User: The target is a helix-turn-helix domain containing protein from an uncultured Caudovirales phage.

Target sequence: MKIVELLNSINVPLTNEEADVLGKFHVNDKIAKEDLDHRQRLVANQLVNKDVLTRKNDNGSIYYKKKIRA

Starting binder: SPEFIIALLESDEGDIDEELVRGFIRLLMVTDDPYEVVLKFARKVKRKGGKEVMKKVIKVLERDAPNWADDVEEVINEVINS

Structure prediction before any mutation:
């Protein structure tokens, strides 16, 4: 279990798998859905539920964007 | 309750109705293992009619959990076609 701090300063616990997927945003704060496999997409959707990522639609292109400082 | 929904998903009995789909959505919001939950659901879809059942389920997901609908459909298709 890992803890991340949201932009509103609330701490959110992450599973190890959630933390691993979040780690993909280390270099680039946006990742296209197509650059994630099926399992990673479901985990990313949980990170959206936890307010760690946001899911955006840009003219039919779905991507995830990081919403945390670190 | 999450335990009751999991038991329904694992069961060979009962059809997939809108109430079960809403239960599945609630389970998705709280589970630490969404991939396993979606796999259980996809296997039940396959058992209960495959693509015809999937079409009905996806309409409910697009309404009630739109951020999940495409990704759940992809797993269901993988399971049905395997």
């Amino acid at each position: 279990m890992k803890i991340v701090e949201l932009l509103n300063s609330i701490n959110v616990p992450l599973t190890n798998e959630e933390a691993d997927v979040l780690g993909k945003f280390h270099v680039n704060d946006k990742i296209a859905k197509e650059d994630l496999d099926h399992r990673q997409r479901l985990v990313a959707n949980q990170l959206v539920n936890k307010d760690v990522l946001t899911r955006k639609n840009d003219n039919g292109s779905i991507y995830y964007k990081k919403k945390i400082r670190a | 309750s999450p335990e009751f929904i999991i038991a329904l998903l694992e069961s060979d009995e009962g059809d997939i109705d809108e109430e079960l789909v809403r239960g599945f959505i609630r389970l998705l919001m709280v589970t630490d293992d969404p991939y396993e939950v979606v796999l259980k659901f996809a296997r039940k879809v396959k058992r209960k009619g495959g693509k015809e059942v999937m079409k009905k389920v996806i309409k409910v997901l697009e309404r009630d959990a739109p951020n999940w609908a495409d990704d759940v459909e992809e797993v269901i298709n993988e399971v049905i076609n395997s």

All structures here are computed, so every effect on binding is a prediction, not a measurement.

What do V38Q in binder helix 3 and E74S in helix 5 do in the first round?

Reply: Together they are predicted to weaken binding greatly. Binder Val38 originally rests against target Leu42, while binder Glu74 forms salt bridges with target Lys33 and Arg41 and a hydrogen bond with target His38. The variant has no reliable placement, and either lost nonpolar packing or lost charge could be responsible. The starting design remains the template.

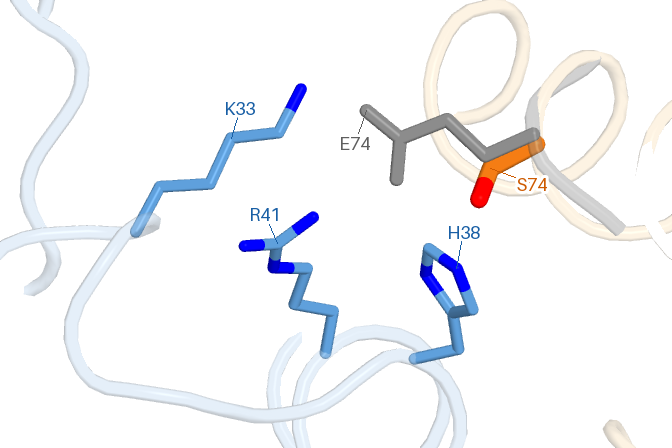
E74S is overlaid on the earlier pose near target Lys33, His38 and Arg41, with the old side chain gray, the new one orange and target residues blue. These views use one predicted model apiece and draw its polar contacts as dashes; the description keeps to bonds found in a majority of the models.

User: What about M29I, in helix 2?

Reply: Predicted binding is essentially unchanged. Both side chains only graze target Gln46 and Asn49, which may explain the tolerance. A salt bridge appears between binder Asp33 and target Arg39 without evident benefit, and the template keeps Met29.

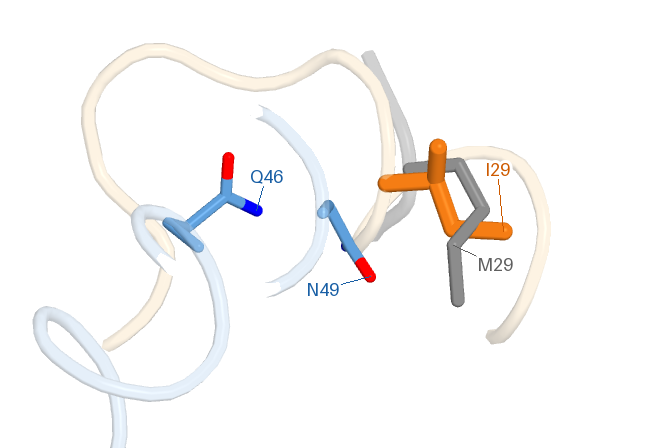
M29I is shown with target Gln46 and Asn49.

User: How does D70S, in helix 5, fare?

Reply: It is predicted to strengthen binding. Serine replaces the salt bridge to target Lys33 with a hydrogen bond, while neighboring binder Asp71 gains a salt bridge to target Arg55. That new pairing may account for the gain. Ser70 enters the template.

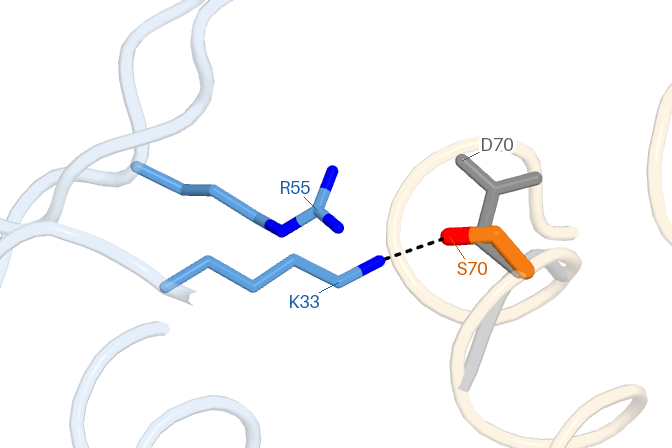
D70S is shown with target Lys33 and Arg55.

User: And W68F with D71V, in the same helix?

Reply: Predicted affinity is higher, and both changes join the template. Binder Phe68 keeps tryptophan's packing against target Leu42 and Asn45, but not Gln46. Binder Val71 gives up aspartate's polar links to target Lys33, Arg55 and Asn45, and nestles against target His38, Arg41 and Leu42.

Elsewhere, binder Val75 meets target His38, and binder Asn67 gains a backbone hydrogen bond with target Asn45 and rearranges its bonding to target Arg55. Binder Ser70 and Glu74 lose their bonds to target Lys33. Nonpolar packing may outweigh these losses, though neither change can be credited alone.

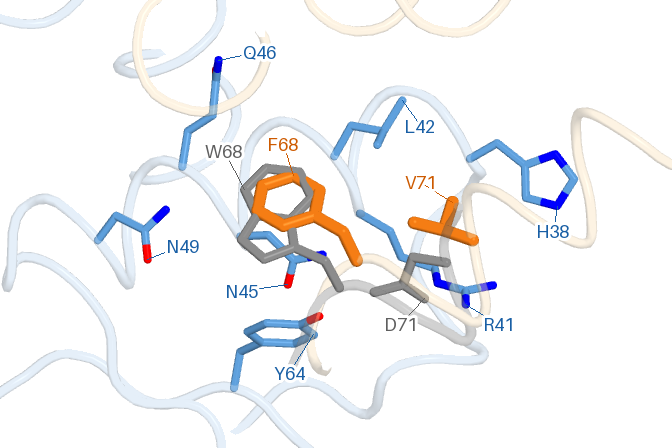
W68F and D71V appear with target residues including His38, Arg41, Leu42 and Asn45.

User: What happens with Y35N, in helix 3?

Reply: Predicted binding is sharply reduced. Binder Tyr35 lies against target Arg39 and Leu42, and with asparagine no dependable complex emerges. A short amide probably cannot cover the surface that the ring does. The template keeps Tyr35.

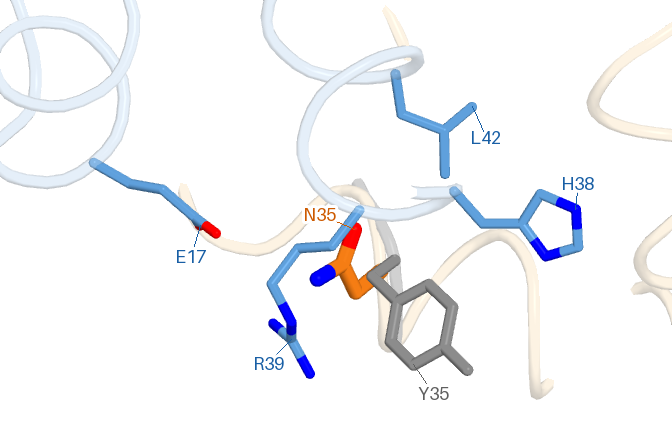
Y35N is overlaid on the earlier pose near target Glu17, His38, Arg39 and Leu42.

User: What does V75I do in helix 5?

Reply: It is predicted to be neutral. Either side chain leans on target His38, so the extra carbon seems to add little. Val75 stays in the template.

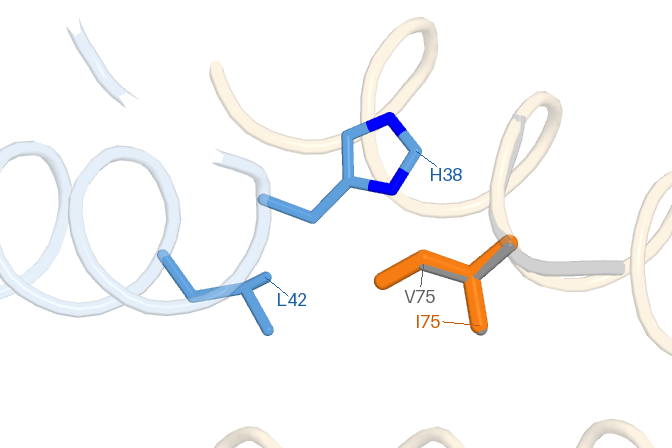
V75I is shown with target His38 and Leu42.

User: How about Y35D?

Reply: This change is predicted to be strongly deleterious and is dropped. Aspartate could in principle pair with target Arg39, but the variant finds no convincing position. As with asparagine, the likely cost is losing the ring's contact with target Arg39 and Leu42.

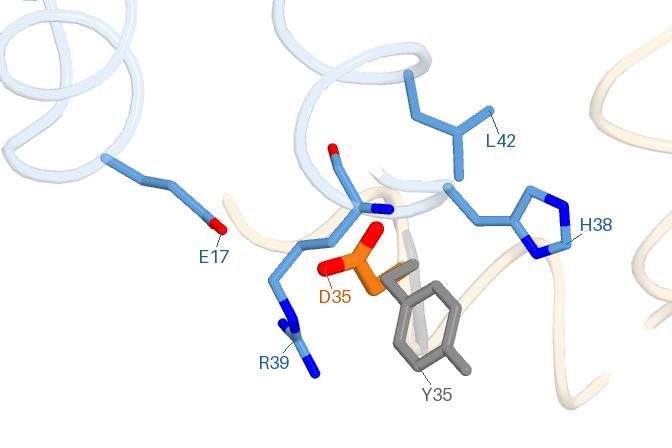
Y35D is overlaid on the earlier pose near target Glu17, His38, Arg39 and Leu42.

User: This round combines P34Y in helix 3 and N67I in helix 5. What is the result?

Reply: The pair is far inferior by the score, and neither is kept. In the template, Pro34 fits against target Leu42 and Gln46, while binder Asn67 hydrogen bonds with target Asn45 and Arg55. Tyrosine might crowd the interface, and isoleucine has no polar side chain to offer, but the variant's placement is uncertain and the effects cannot be separated.

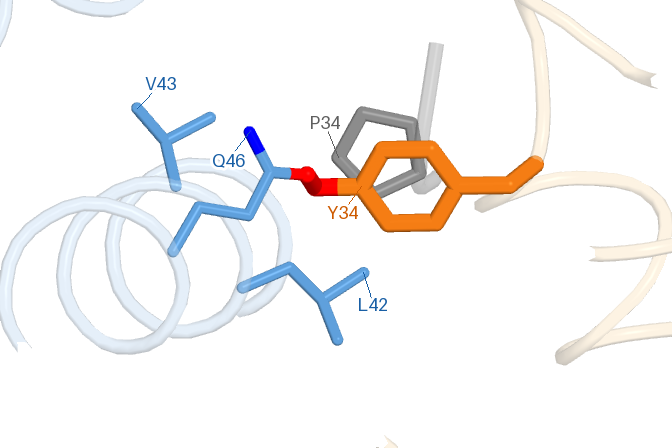
P34Y is shown with target Leu42, Val43 and Gln46.

User: What about L28F, in helix 2?

Reply: Predicted affinity is much lower, with no trustworthy bound arrangement. Binder Leu28 makes a backbone hydrogen bond to target Gln46. Phenylalanine could make that too, so the contact alone does not explain the result, though the larger ring might displace the helix. The template retains leucine.

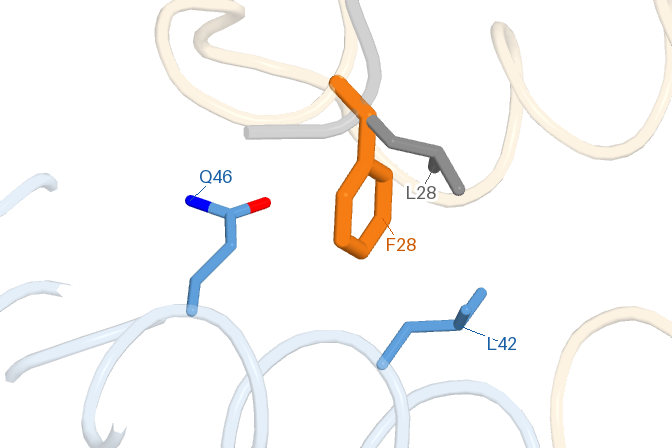
L28F is shown with target Leu42 and Gln46.

User: And F68H, in helix 5?

Reply: It is predicted to weaken binding severely, so binder Phe68 stays. Phenylalanine and tryptophan both sit against target Leu42 and Asn45, whereas the histidine variant cannot be placed reliably. Its ring is probably too small or too polar for this patch.

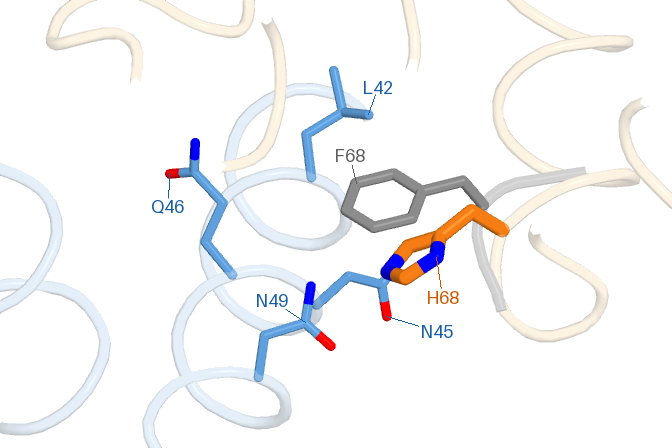
F68H is overlaid on the earlier pose near target Leu42, Asn45, Gln46 and Asn49.

User: What comes of V30K, in helix 2?

Reply: Predicted binding is greatly reduced, and the template keeps valine. Binder Val30 only brushes target Gln46, so direct contacts do not explain why the modelled complex becomes uncertain. A long, charged side chain may disturb the binder's own packing.

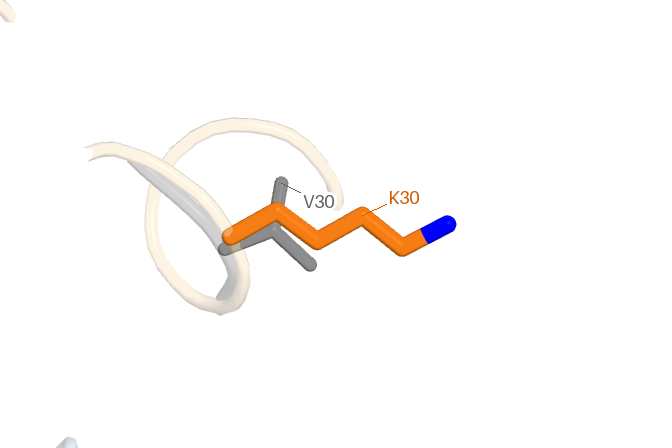
V30K is overlaid on the earlier pose, with no target residue near enough to draw.

User: How does S70D, in helix 5, compare with the template?

Reply: It is predicted to be beneficial and is carried forward. Binder Ser70 now hardly reaches target Lys33 and Arg41, while aspartate forms salt bridges with both and with target Arg55.

This reverses an earlier favorable change, but in a different setting. When binder position 71 is also aspartate, the two acids may compete for the same positive residues. With valine there, binder Asp70 can apparently engage the whole cluster.

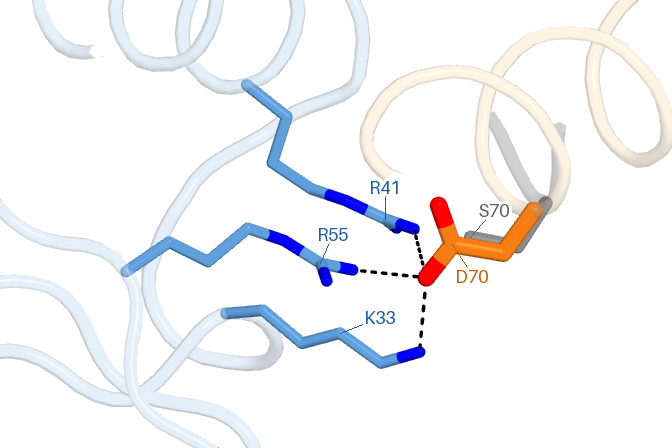
S70D is shown with target Lys33, Arg41 and Arg55.

User: What about V75Q, farther along that helix?

Reply: Predicted affinity is lower. Glutamine exchanges valine's packing against target His38 for a hydrogen bond, which may not repay the cost of taking an amide out of water. The template keeps Val75.

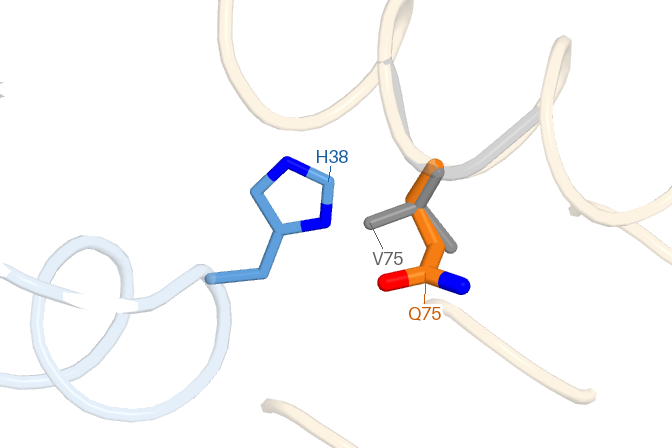
V75Q is shown with target His38.

User: What does V75I do on the current template?

Reply: Predicted binding is again about the same. Isoleucine preserves valine's contact with target His38, suggesting that either branched, nonpolar side chain serves. The change is not adopted.

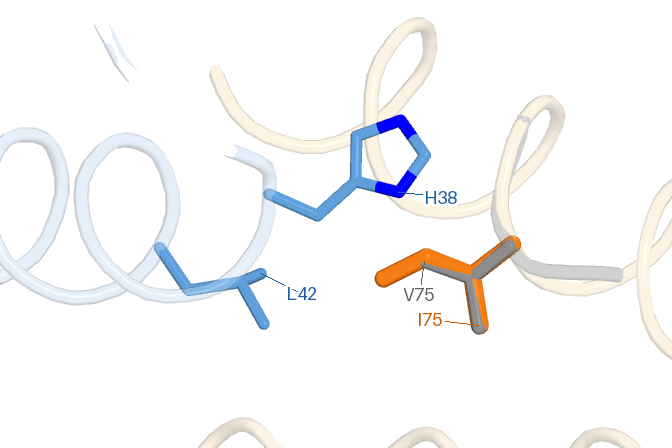
V75I appears beside target His38 and Leu42.

User: And V75I together with K51E, in helix 4?

Reply: The combination is predicted to be neutral, leaving the template as it is. Binder position 51 has no lasting target contact with either charge, and binder Ile75 touches target His38 as valine does.

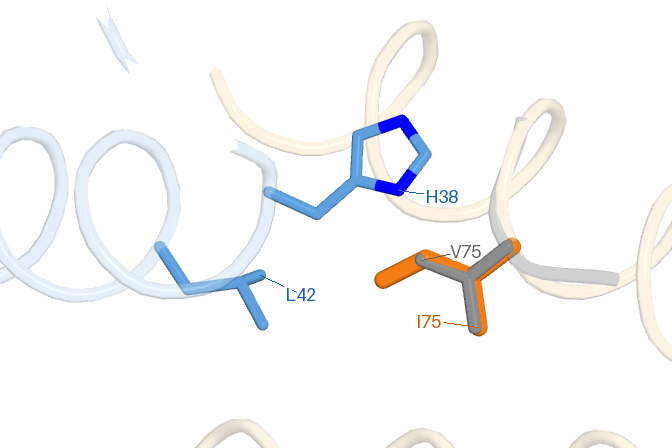
V75I is drawn with target His38 and Leu42.

User: What happens with V71E and E78Y, both in helix 5?

Reply: They are predicted to weaken binding greatly, and neither is kept. Binder Glu71 still lies against target Arg41 and Leu42, adds salt bridges to target Lys33 and Arg41, and swaps packing against target His38 for a hydrogen bond. Binder Tyr78 loses glutamate's faint contact with that histidine.

Binder Pro34 and Phe68 gain contacts with target Val43 and Gln46, respectively. However, binder Asp70 loses its bridge to target Arg41, and binder Val75 leaves target His38. Adjacent acids may again be competing, although the tyrosine's share is unknown.

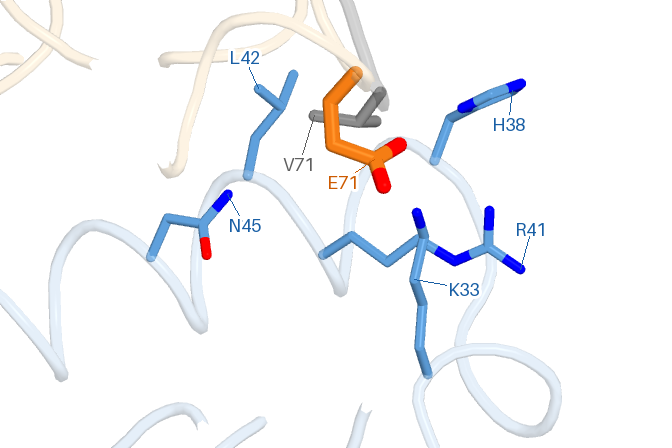
V71E is shown with target Lys33, His38, Arg41, Leu42 and Asn45.

User: Which design is best overall?

Reply: The template carrying W68F and D71V, with its original Asp70 restored, is far superior to the start by the score, and its interface is confidently predicted.

Final sequence: SPEFIIALLESDEGDIDEELVRGFIRLLMVTDDPYEVVLKFARKVKRKGGKEVMKKVIKVLERDAPNFADVVEEVINEVINS

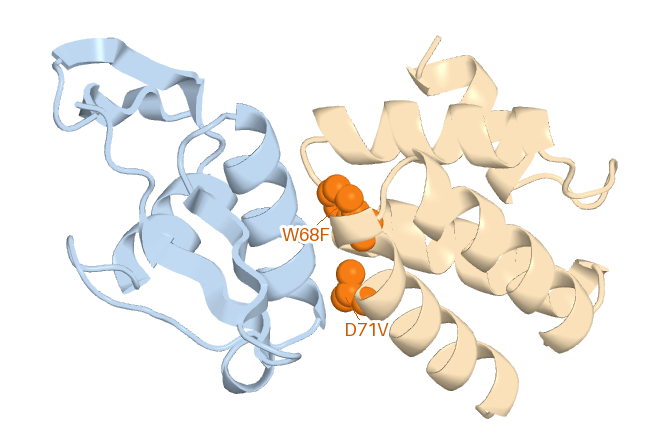
The final complex shows the target in pale blue, the binder in pale orange and side chains that differ from the start as orange spheres.

User: What does this target want from a binder?

Reply: The predictions favor nonpolar cover around target Leu42, supplied by binder Pro34, Tyr35, Val38, Phe68 and Val71. Single changes support large aromatic rings at binder positions 35 and 68, while the evidence for the others comes from paired changes. Valine or isoleucine at binder position 75 suits target His38.

Beside that patch, they favor binder Asp70 facing target Lys33, Arg41 and Arg55, provided binder position 71 is valine. The model also retains polar links from binder Asn67 to target Asn45 and Arg55, from binder Glu74 to target His38 and Arg41, and backbone hydrogen bonds joining binder Leu28 and Thr31 to target Gln46.

On the binder, the predictions disfavor short polar residues at 35, histidine at 68, glutamine at 75, phenylalanine at 28, lysine at 30 and, more tentatively, adjacent acids at 70 and 71.